Mutations in a 65-residue minibinder against an OmpH family protein

The target was an OmpH family outer membrane protein from Alphaproteobacteria.

Target sequence: MMKYVFVYFSVMVSACSVLAQEKAEVQALRVCVANLDGIQKPYREKIEDQLAHIAEGFKGEFSTLEASLKKEKSELDAIKQKLQENPKTPEPEGFQQRLKTFEKNVQEALKKEENKRQVLQQMVADVEMKFSEALKEALKEVSNQEGYHLILPRGGVLEAKQSLDCTAQVESRLSLKNDMIFDALKVKNG

Starting binder sequence: MLDEERRELVERFVDLVRNGDGDGSPNWFDVLALFVEILFLGDPDYVELVRELFREYRRRRSRRR

This is the structural model for those sequences.
Amino acid sequence: MMKYVFVYFSVMVSACSVLAQEKAEVQALRVCVANLDGIQKPYREKIEDQLAHIAEGFKGEFSTLEASLKKEKSELDAIKQKLQENPKTPEPEGFQQRLKTFEKNVQEALKKEENKRQVLQQMVADVEMKFSEALKEALKEVSNQEGYHLILPRGGVLEAKQSLDCTAQVESRLSLKNDMIFDALKVKNG
Amino acid sequence: MLDEERRELVERFVDLVRNGDGDGSPNWFDVLALFVEILFLGDPDYVELVRELFREYRRRRSRRR
Repeated sequence: MMKYVFVYFSVMVSACSVLAQEKAEVQALRVCVANLDGIQKPYREKIEDQLAHIAEGFKGEFSTLEASLKKEKSELDAIKQKLQENPKTPEPEGFQQRLKTFEKNVQEALKKEENKRQVLQQMVADVEMKFSEALKEALKEVSNQEGYHLILPRGGVLEAKQSLDCTAQVESRLSLKNDMIFDALKVKNG
Repeated sequence: MLDEERRELVERFVDLVRNGDGDGSPNWFDVLALFVEILFLGDPDYVELVRELFREYRRRRSRRR
């Protein structure tokens, strides 16, 4: 009865050796396909939405300032017209200083407007850079974690089996970088 | 900003999203940069048109990809 255990063990050991040799002969190319447009679309929509709110907030601030300046200009123009129509009318006290202050206030408003325009443009450039970096890093991390030699964009592939799809893995990794991306959209104070 | 400069922003945006390059798609961030500039500084009479054109641009971009 015990004599068959040794033979059985020897056969089992030999079979394992053959299988191990077969596995050592080939290292397969690992490729996946990711729907990069689908991954990026919700980020583009959120970036657009947040920047639009910031831009509209700037417009609201400047609409108030602009209305104040337009009112002052209208009052000054009315005084100027009265002085032209009736030369005997004495110039109101402080009129020249009021004109000078108005011109200064207009120049300051124009500088503020240009500064806010530059802030918006810098925010777009910054979020574009951060988003590009985050996506590149997410792709690299998925590649390293899963051992992919190549990740292809879905838009460049005519047909691929669903088993090659790594879209969800890239999305998940990218989501860990959301703070990095959207921190670019915080208004900075000087 | 001068009224003429505000009109030129809208014209640039319309040209960019309507005509595009021969490859059919400008960079989305370039379009976005101009869009948000118009929301801040553009002629208020054209803001709703610009919003509609940007929605159209996004829809066409989705169909291409």

None of these binders was made or assayed, and all structures and binding effects are computed predictions.

The first candidate carried F40Y, L41G and R65S. In the starting binder, the initial baseline, Phe40 lay against target Phe58, Lys59, Glu113, Lys116, Arg117 and Leu120, Leu41 against target Glu113 and Arg117, and Arg65 against target Asp37. Introduced together, the mutations were a predicted setback for binding. Tyr40 kept its neighbours and hydrogen-bonded to the target's Glu113 backbone, but Gly41 made no lasting contact, a loss that may have outweighed the new bond. As after any setback, no mutation was carried forward.

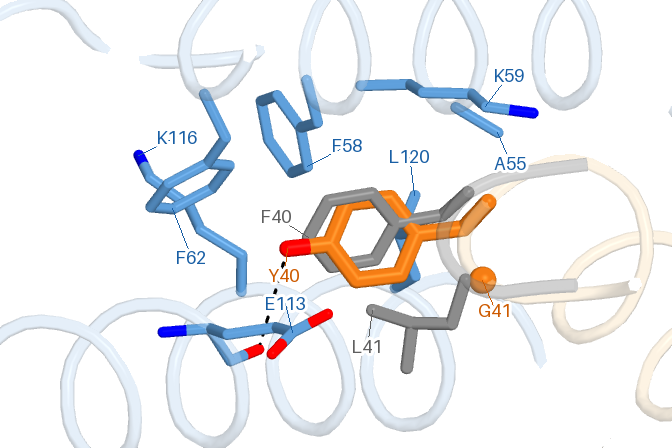
F40Y and L41G near target Phe58, Glu113 and Leu120, with old side chains in gray, new ones in orange and target residues in blue. In every panel, a dashed line is a polar contact in that particular model; the text goes by what most predictions agree on, which may be fewer bonds.

The next candidate combined N27S, A33N, F35M and E37S. Binder Asn27 had grazed target Glu128, and binder Phe35 target Glu48 and Ala52. Binder Ala33 had met target Gln121 and Val124, while binder Glu37 paired with target Arg117. In the model, this variant seemed to bind less strongly than the baseline. Binder Met35 settled against target Glu48 and Ala52, but Ser37 no longer reached target Arg117, and binder Phe29 lost target Ile47 and Phe131. Those losses plausibly dominated.

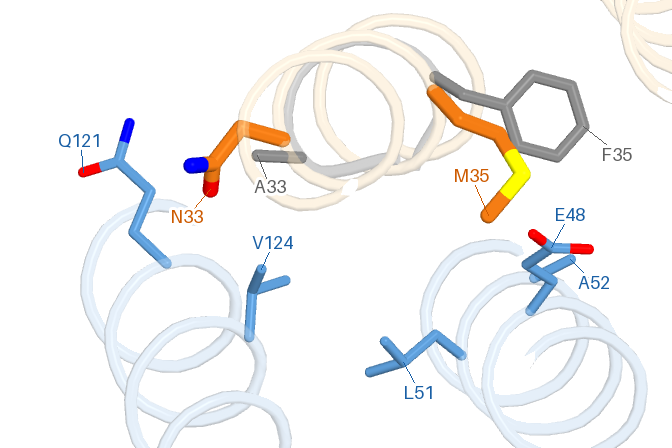
F35M and A33N with target Glu48, Ala52, Gln121 and Val124.

V36M, F40N, G42E and R65S followed. Besides binder Phe40 and Arg65, these replaced Val36, which rested on target Leu51, and Gly42, which brushed target Lys59. Against the target, the variant was predicted to perform far worse than the baseline. No reliable binding arrangement emerged, although a small polar asparagine would probably fill the space between target Phe58 and Leu120 poorly.

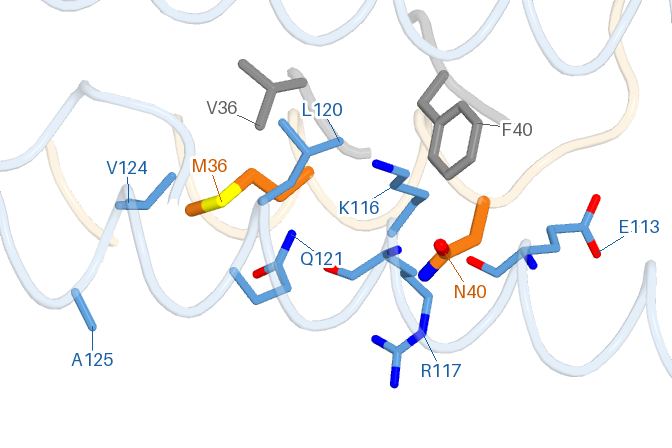
F40N and V36M, superimposed on the baseline complex, near target Arg117, Leu120 and Val124.

Another candidate joined F29I, A33V, E37R and F40N. Binder Phe29 had contacted target Ile47, Val127, Glu128 and Phe131, and the other three residues lined the same binder helix, facing target Arg117 or Val124. With these mutations, the modelled binder held the target far less firmly and could not be placed with confidence. Removing two aromatic rings and putting a positive charge beside target Arg117 could both have contributed.

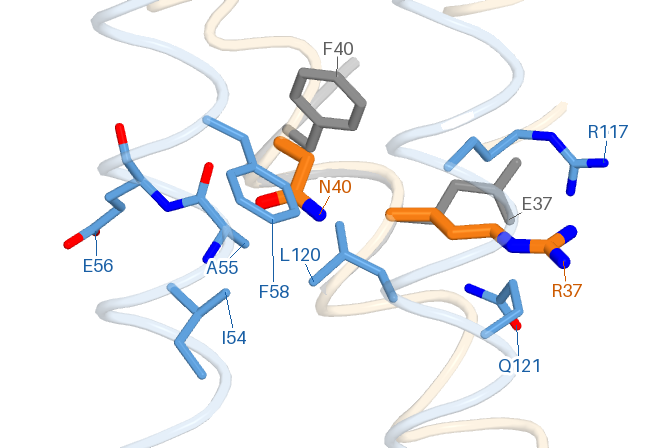
F40N and E37R, overlaid on the baseline complex, with target Phe58, Arg117 and Leu120.

A33E, R58K and R65W altered binder residues that had, respectively, touched target Val124 and Gln121, formed a salt bridge with target Glu48, and leaned on target Asp37. The prediction was of a much poorer binder than the baseline, with no dependable complex. A carboxylate against the target's nonpolar Val124 was one possible cause, but it was not examined alone.

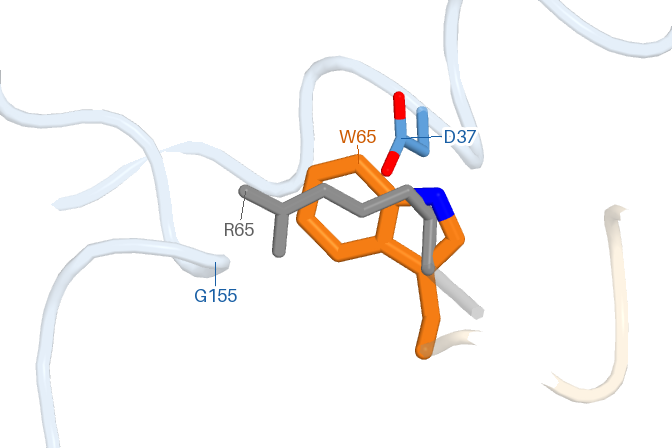
R65W, superimposed on the baseline complex, with target Asp37 and Gly155.

R6Q, E37P and S62E came next. Binder Arg6 and Glu37 had formed salt bridges with target Glu113 and Arg117, and binder Ser62 had just reached target Lys41. In this binder, the set was a computed setback. Glu62 gained a salt bridge to target Lys41, though close to the like-charged target Glu45. That apparently did not repay the loss of both earlier bridges, and proline may also have strained the binder's second helix.

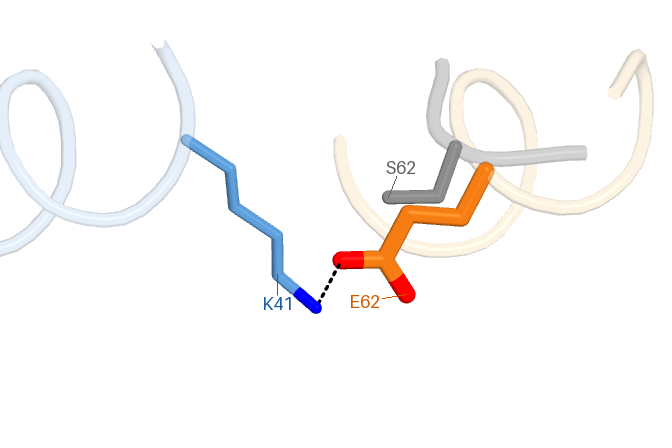
S62E beside target Lys41.

L32A, E37Q and R58H changed binder Leu32, which lay on target Glu48 and Leu51, and the binder's salt-bridge partners for target Arg117 and Glu48. This candidate appeared in the prediction to bind far less strongly than the baseline. Its placement was uncertain, but trimming leucine to alanine may have left a gap in the hydrophobic face.

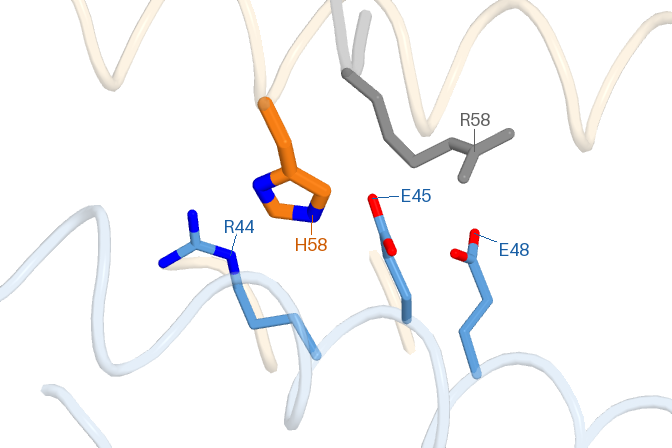
R58H with target Arg44, Glu45 and Glu48.

A33P, F54Y and R58Q were then combined. Binder Ala33 had made a backbone hydrogen bond to target Gln121, while binder Phe54 and Arg58 both met target Glu48. The variant's computed performance was far worse than the baseline's, and no trustworthy complex resulted. Proline lacks the amide hydrogen that a helix uses, so distortion of the second helix was a plausible cause, as was the missing charge at binder position 58.

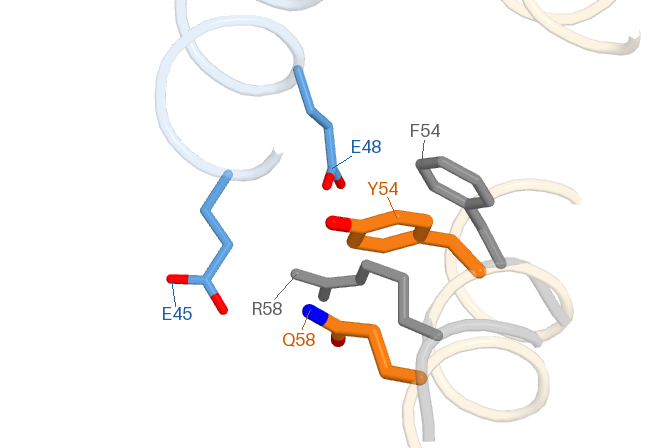
R58Q and F54Y, overlaid on the baseline complex, near target Glu45 and Glu48.

The following candidate carried D21L, F40M and R65Q. Binder Asp21 had no stable target partner, Phe40 occupied the site around target Phe58 and Leu120, and Arg65 touched target Asp37. With these changes, the binder was expected to hold the target much less firmly. Met40 still reached much of the site, exchanging target Lys59 and Glu113 for Ala55 and Phe62, and Gln65 stayed on target Asp37. The contacts did not explain so large a decline.

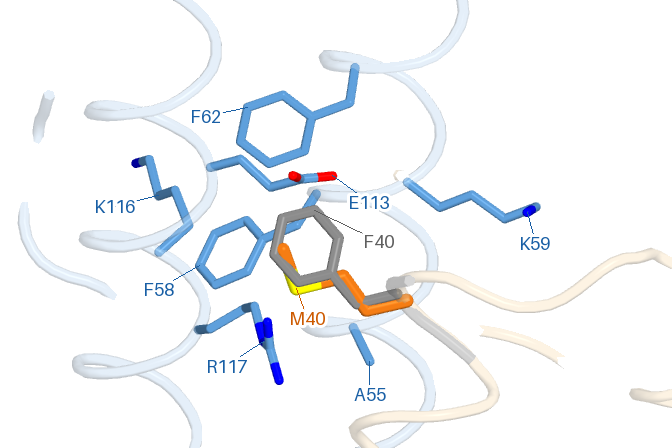
F40M among target Ala55, Phe58, Phe62 and Arg117.

L39M, V47T and R61N replaced binder Leu39, which rested on target Ala52, binder Val47, which had no regular target contact, and binder Arg61, which sat near the like-charged target Arg44. The model made this likely a far poorer binder than the baseline. Although the repulsion disappeared, Met39 shifted to target Glu56 and binder Phe29 lost target Ile47. These small changes did not readily account for the result, and Thr47 might have affected the binder's own fold.

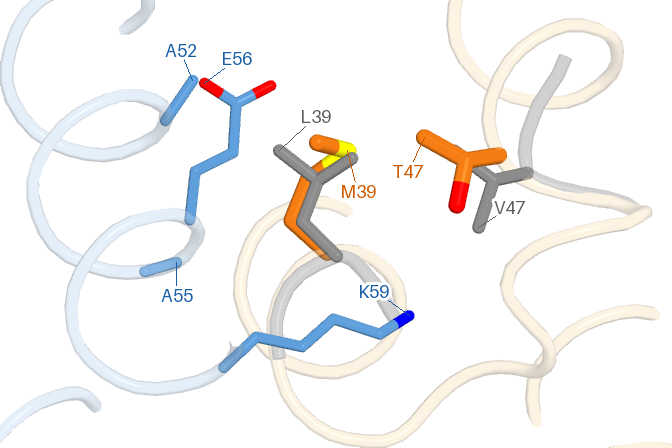
L39M and V47T with target Ala52, Ala55, Glu56 and Lys59.

Next were L2F, E5I, E37Q and L41I. Binder Leu2 and Glu5 had no persistent target contacts, Glu37 paired with target Arg117, and Leu41 lay on target Glu113 and Arg117. Introduced together, the mutations were a predicted improvement, and this candidate became the baseline. Binder Phe2 spread over target Phe62, Glu66, Ala109, Leu110 and Glu113, and Ile41 also reached target Phe62. Ile5 leaned on target Arg117, to which Gln37 now hydrogen-bonded. Binder Met1 gained target Leu69, and binder Arg6 paired with target Glu66. The likely benefit was a nonpolar interface extended to the binder's amino terminus, although no single mutation could be credited.

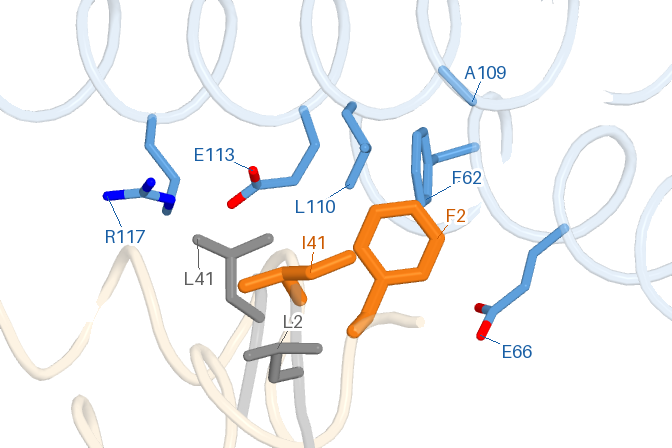
L2F and L41I with target Phe62, Ala109, Leu110 and Glu113.

R6K, L9K, L32W and F40S were made on this new baseline. Binder Arg6 had bridged to target Glu66, Leu9 had skimmed target Arg117, Leu32 had covered target Glu48, Leu51 and Val124, and Phe40 had filled its site, now including target Ala55 and Phe62. The modelled variant seemed to bind far less strongly and had no well-defined position. Serine probably left the aromatic site empty, while tryptophan may have been too bulky at binder position 32.

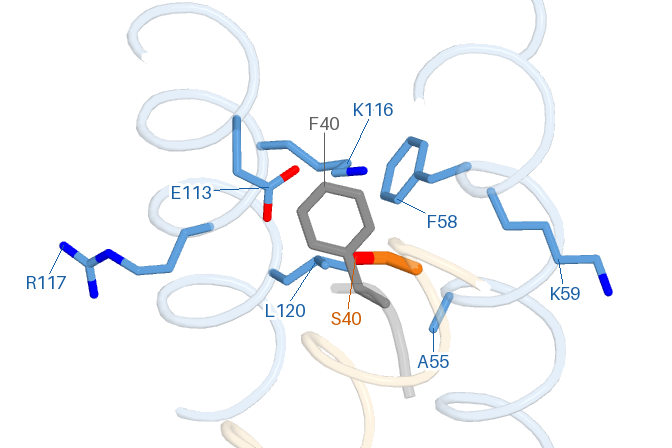
F40S with target Phe58, Lys116, Arg117 and Leu120.

F2L, R6A, L9M and R51E affected the binder's ring on target Phe62 and Leu110, its light contact with target Arg117, and the salt bridges from Arg6 and Arg51 to target Glu66 and Glu56. Against the target, the candidate was predicted to perform worse than the baseline. Leu2 retained only target Phe62 and Glu113, Met9 remained marginal, and Ala6 and Glu51 had no steady partners. Reduced nonpolar coverage and the missing charge pairs were both reasonable explanations.

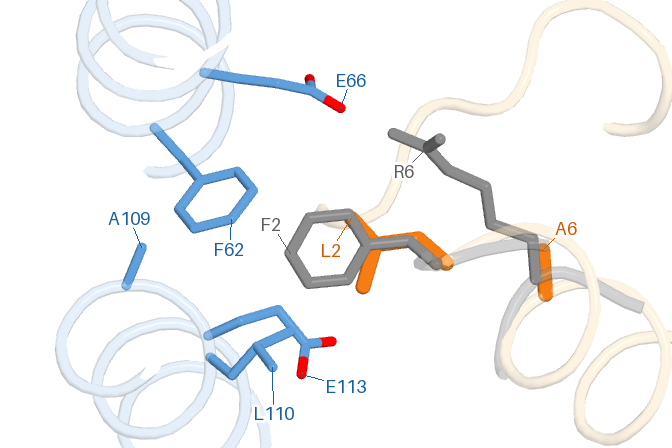
F2L and R6A near target Phe62, Glu66 and Leu110.

R6K, R58K and S62D were tried next. Binder Arg6 had paired with target Glu66 while lying near the positive target Lys70, Arg58 had paired with target Glu48, and Ser62 had grazed target Asp37. With these mutations, the modelled binder held the target more firmly, and all three entered the baseline. Both lysines preserved the salt bridges, and the close approach to target Lys70 disappeared. Asp62 paired with target Lys41, despite lying near target Asp37, and binder Gly42 gained a backbone hydrogen bond to target Lys59. Better charge matching at the edges of the interface may have been responsible.

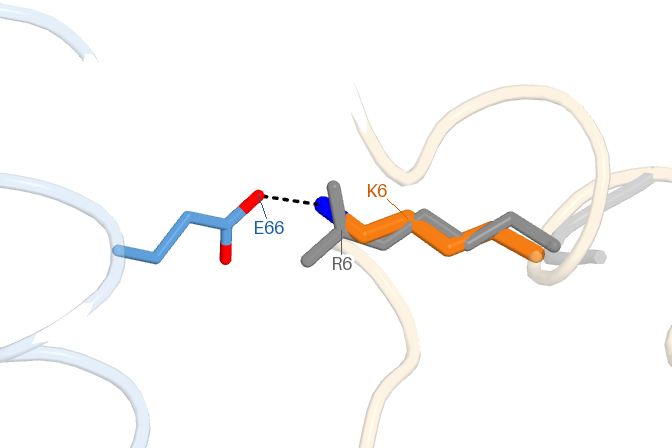
R6K beside target Glu66.

F2Y, W28E, F35K and F40M changed four aromatic binder residues. Phe2 and Phe40 had occupied their sites adjoining target Phe62, Trp28 had lain on target Arg44 and Glu48, and Phe35 had brushed target Glu48. The candidate was predicted to be a much poorer binder than the baseline. Tyr2 hydrogen-bonded to the target's Ala109 backbone and Glu28 paired with target Arg44, but Met40 lost target Lys59, binder Phe29 lost target Val127 and Phe131, and binder Leu32 lost target Val124. The new polar bonds apparently could not replace that packing.

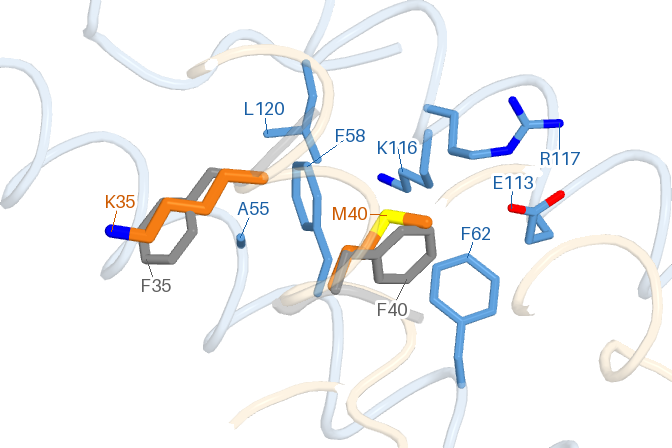
F40M and F35K with target Phe58, Phe62 and Leu120.

M1E, I5W, A33V and F40Q replaced binder Met1, which touched target Leu69 and Val106, Ile5 on target Glu113, Ala33 on target Val124, and the binder's central Phe40. Together they were a predicted setback for binding. Trp5 reached target Phe62, Leu110 and Arg117, and Gln40 hydrogen-bonded to target Glu113. However, Gln40 covered less of its site, Glu1 made no stable contact, and binder Phe29 again lost target Val127 and Phe131, suggesting a net cost in hydrophobic burial.

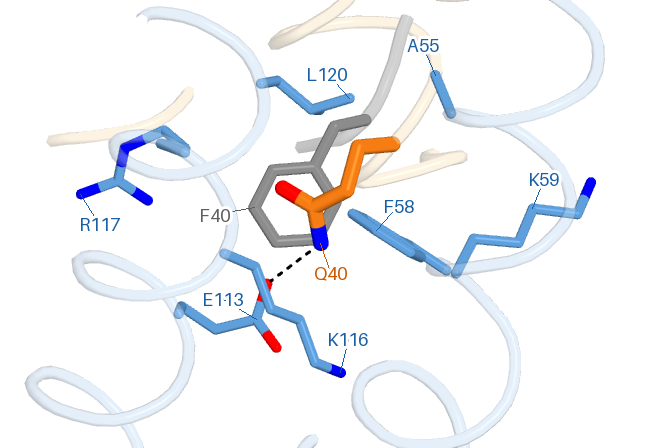
F40Q among target Ala55, Phe58, Glu113 and Leu120.

A33Y, V36W, F40A and D62E altered the binder's small residues on target Val124 and Leu51, its ring beside target Phe58, and its partner for target Lys41. By computation, the variant seemed to bind far less strongly than the baseline, and no credible complex was found. Large rings at binder positions 33 and 36 may have pushed the helices apart while alanine left the aromatic site vacant.

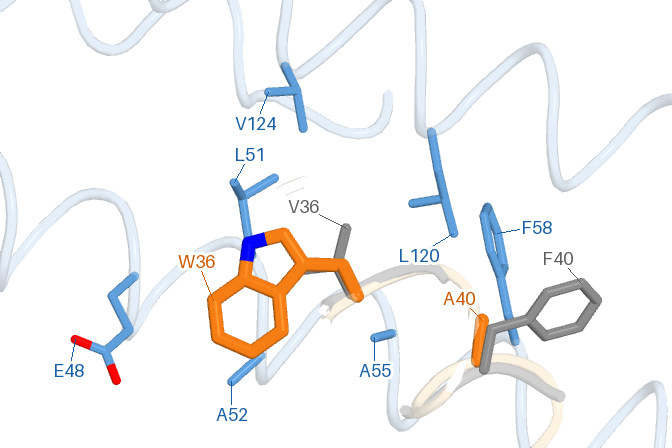
F40A and V36W with target Leu51, Phe58, Leu120 and Val124.

F2E, L39Y and D62M replaced binder Phe2, on target Phe62, Glu66, Ala109 and Leu110, binder Leu39, on target Ala52, and binder Asp62, paired with target Lys41. The candidate's predicted performance was far worse than the baseline's. Tyr39 stayed on target Ala52, but Met62 could not keep the salt bridge, and Glu2 sat near the acidic target Glu66 and Glu113. Binder Met1, Ile5 and Lys6 each lost a contact, consistent with repulsion displacing the amino terminus.

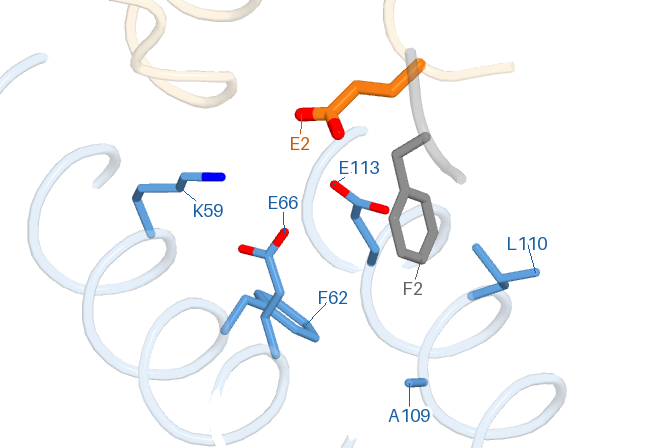
F2E with target Phe62, Glu66, Leu110 and Glu113.

The best predicted design overall therefore carried L2F, E5I, R6K, E37Q, L41I, R58K and S62D, and its interface was modelled with confidence.

Final binder sequence: MFDEIKRELVERFVDLVRNGDGDGSPNWFDVLALFVQILFIGDPDYVELVRELFREYKRRRDRRR

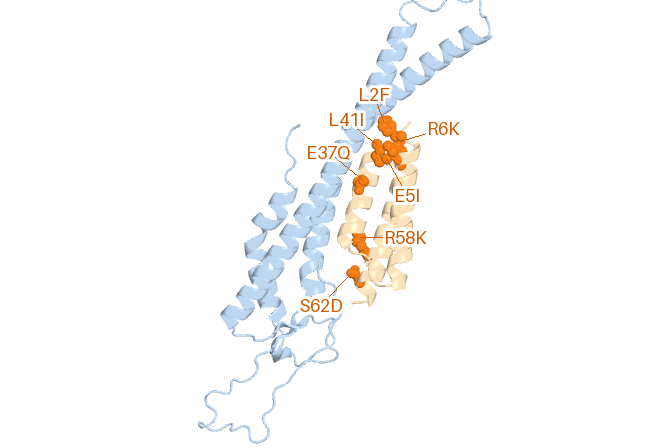
The final complex, with the target in pale blue, the binder in pale orange and side chains that differ from the start as orange spheres.

Because mutations always came in groups, the preferences at individual positions remained inferences. The predictions favored phenylalanine at binder position 40, among target Phe58, Phe62 and Leu120, since every candidate that replaced it fared worse, even with tyrosine or methionine. They also favored keeping the rest of that binder helix face, with aromatic Trp28 and Phe29, aliphatic Leu32, Leu39 and Ile41, compact Ala33 and Val36, and a polar residue at position 37 long enough to reach target Arg117. At the binder's amino terminus, nonpolar Met1, Phe2 and Ile5 suited the target surface around Phe62, Leu69 and Leu110.

Around this core, the predictions favored complementary charges, with binder Lys6, Arg51 and Lys58 opposite target Glu66, Glu56 and Glu48, and binder Asp62 opposite target Lys41. They disfavored proline in the binder's second helix, added bulk at its positions 32, 33 and 36, acidic residues at its positions 1 and 2, and the exchange of broad hydrophobic packing for an isolated hydrogen bond or salt bridge.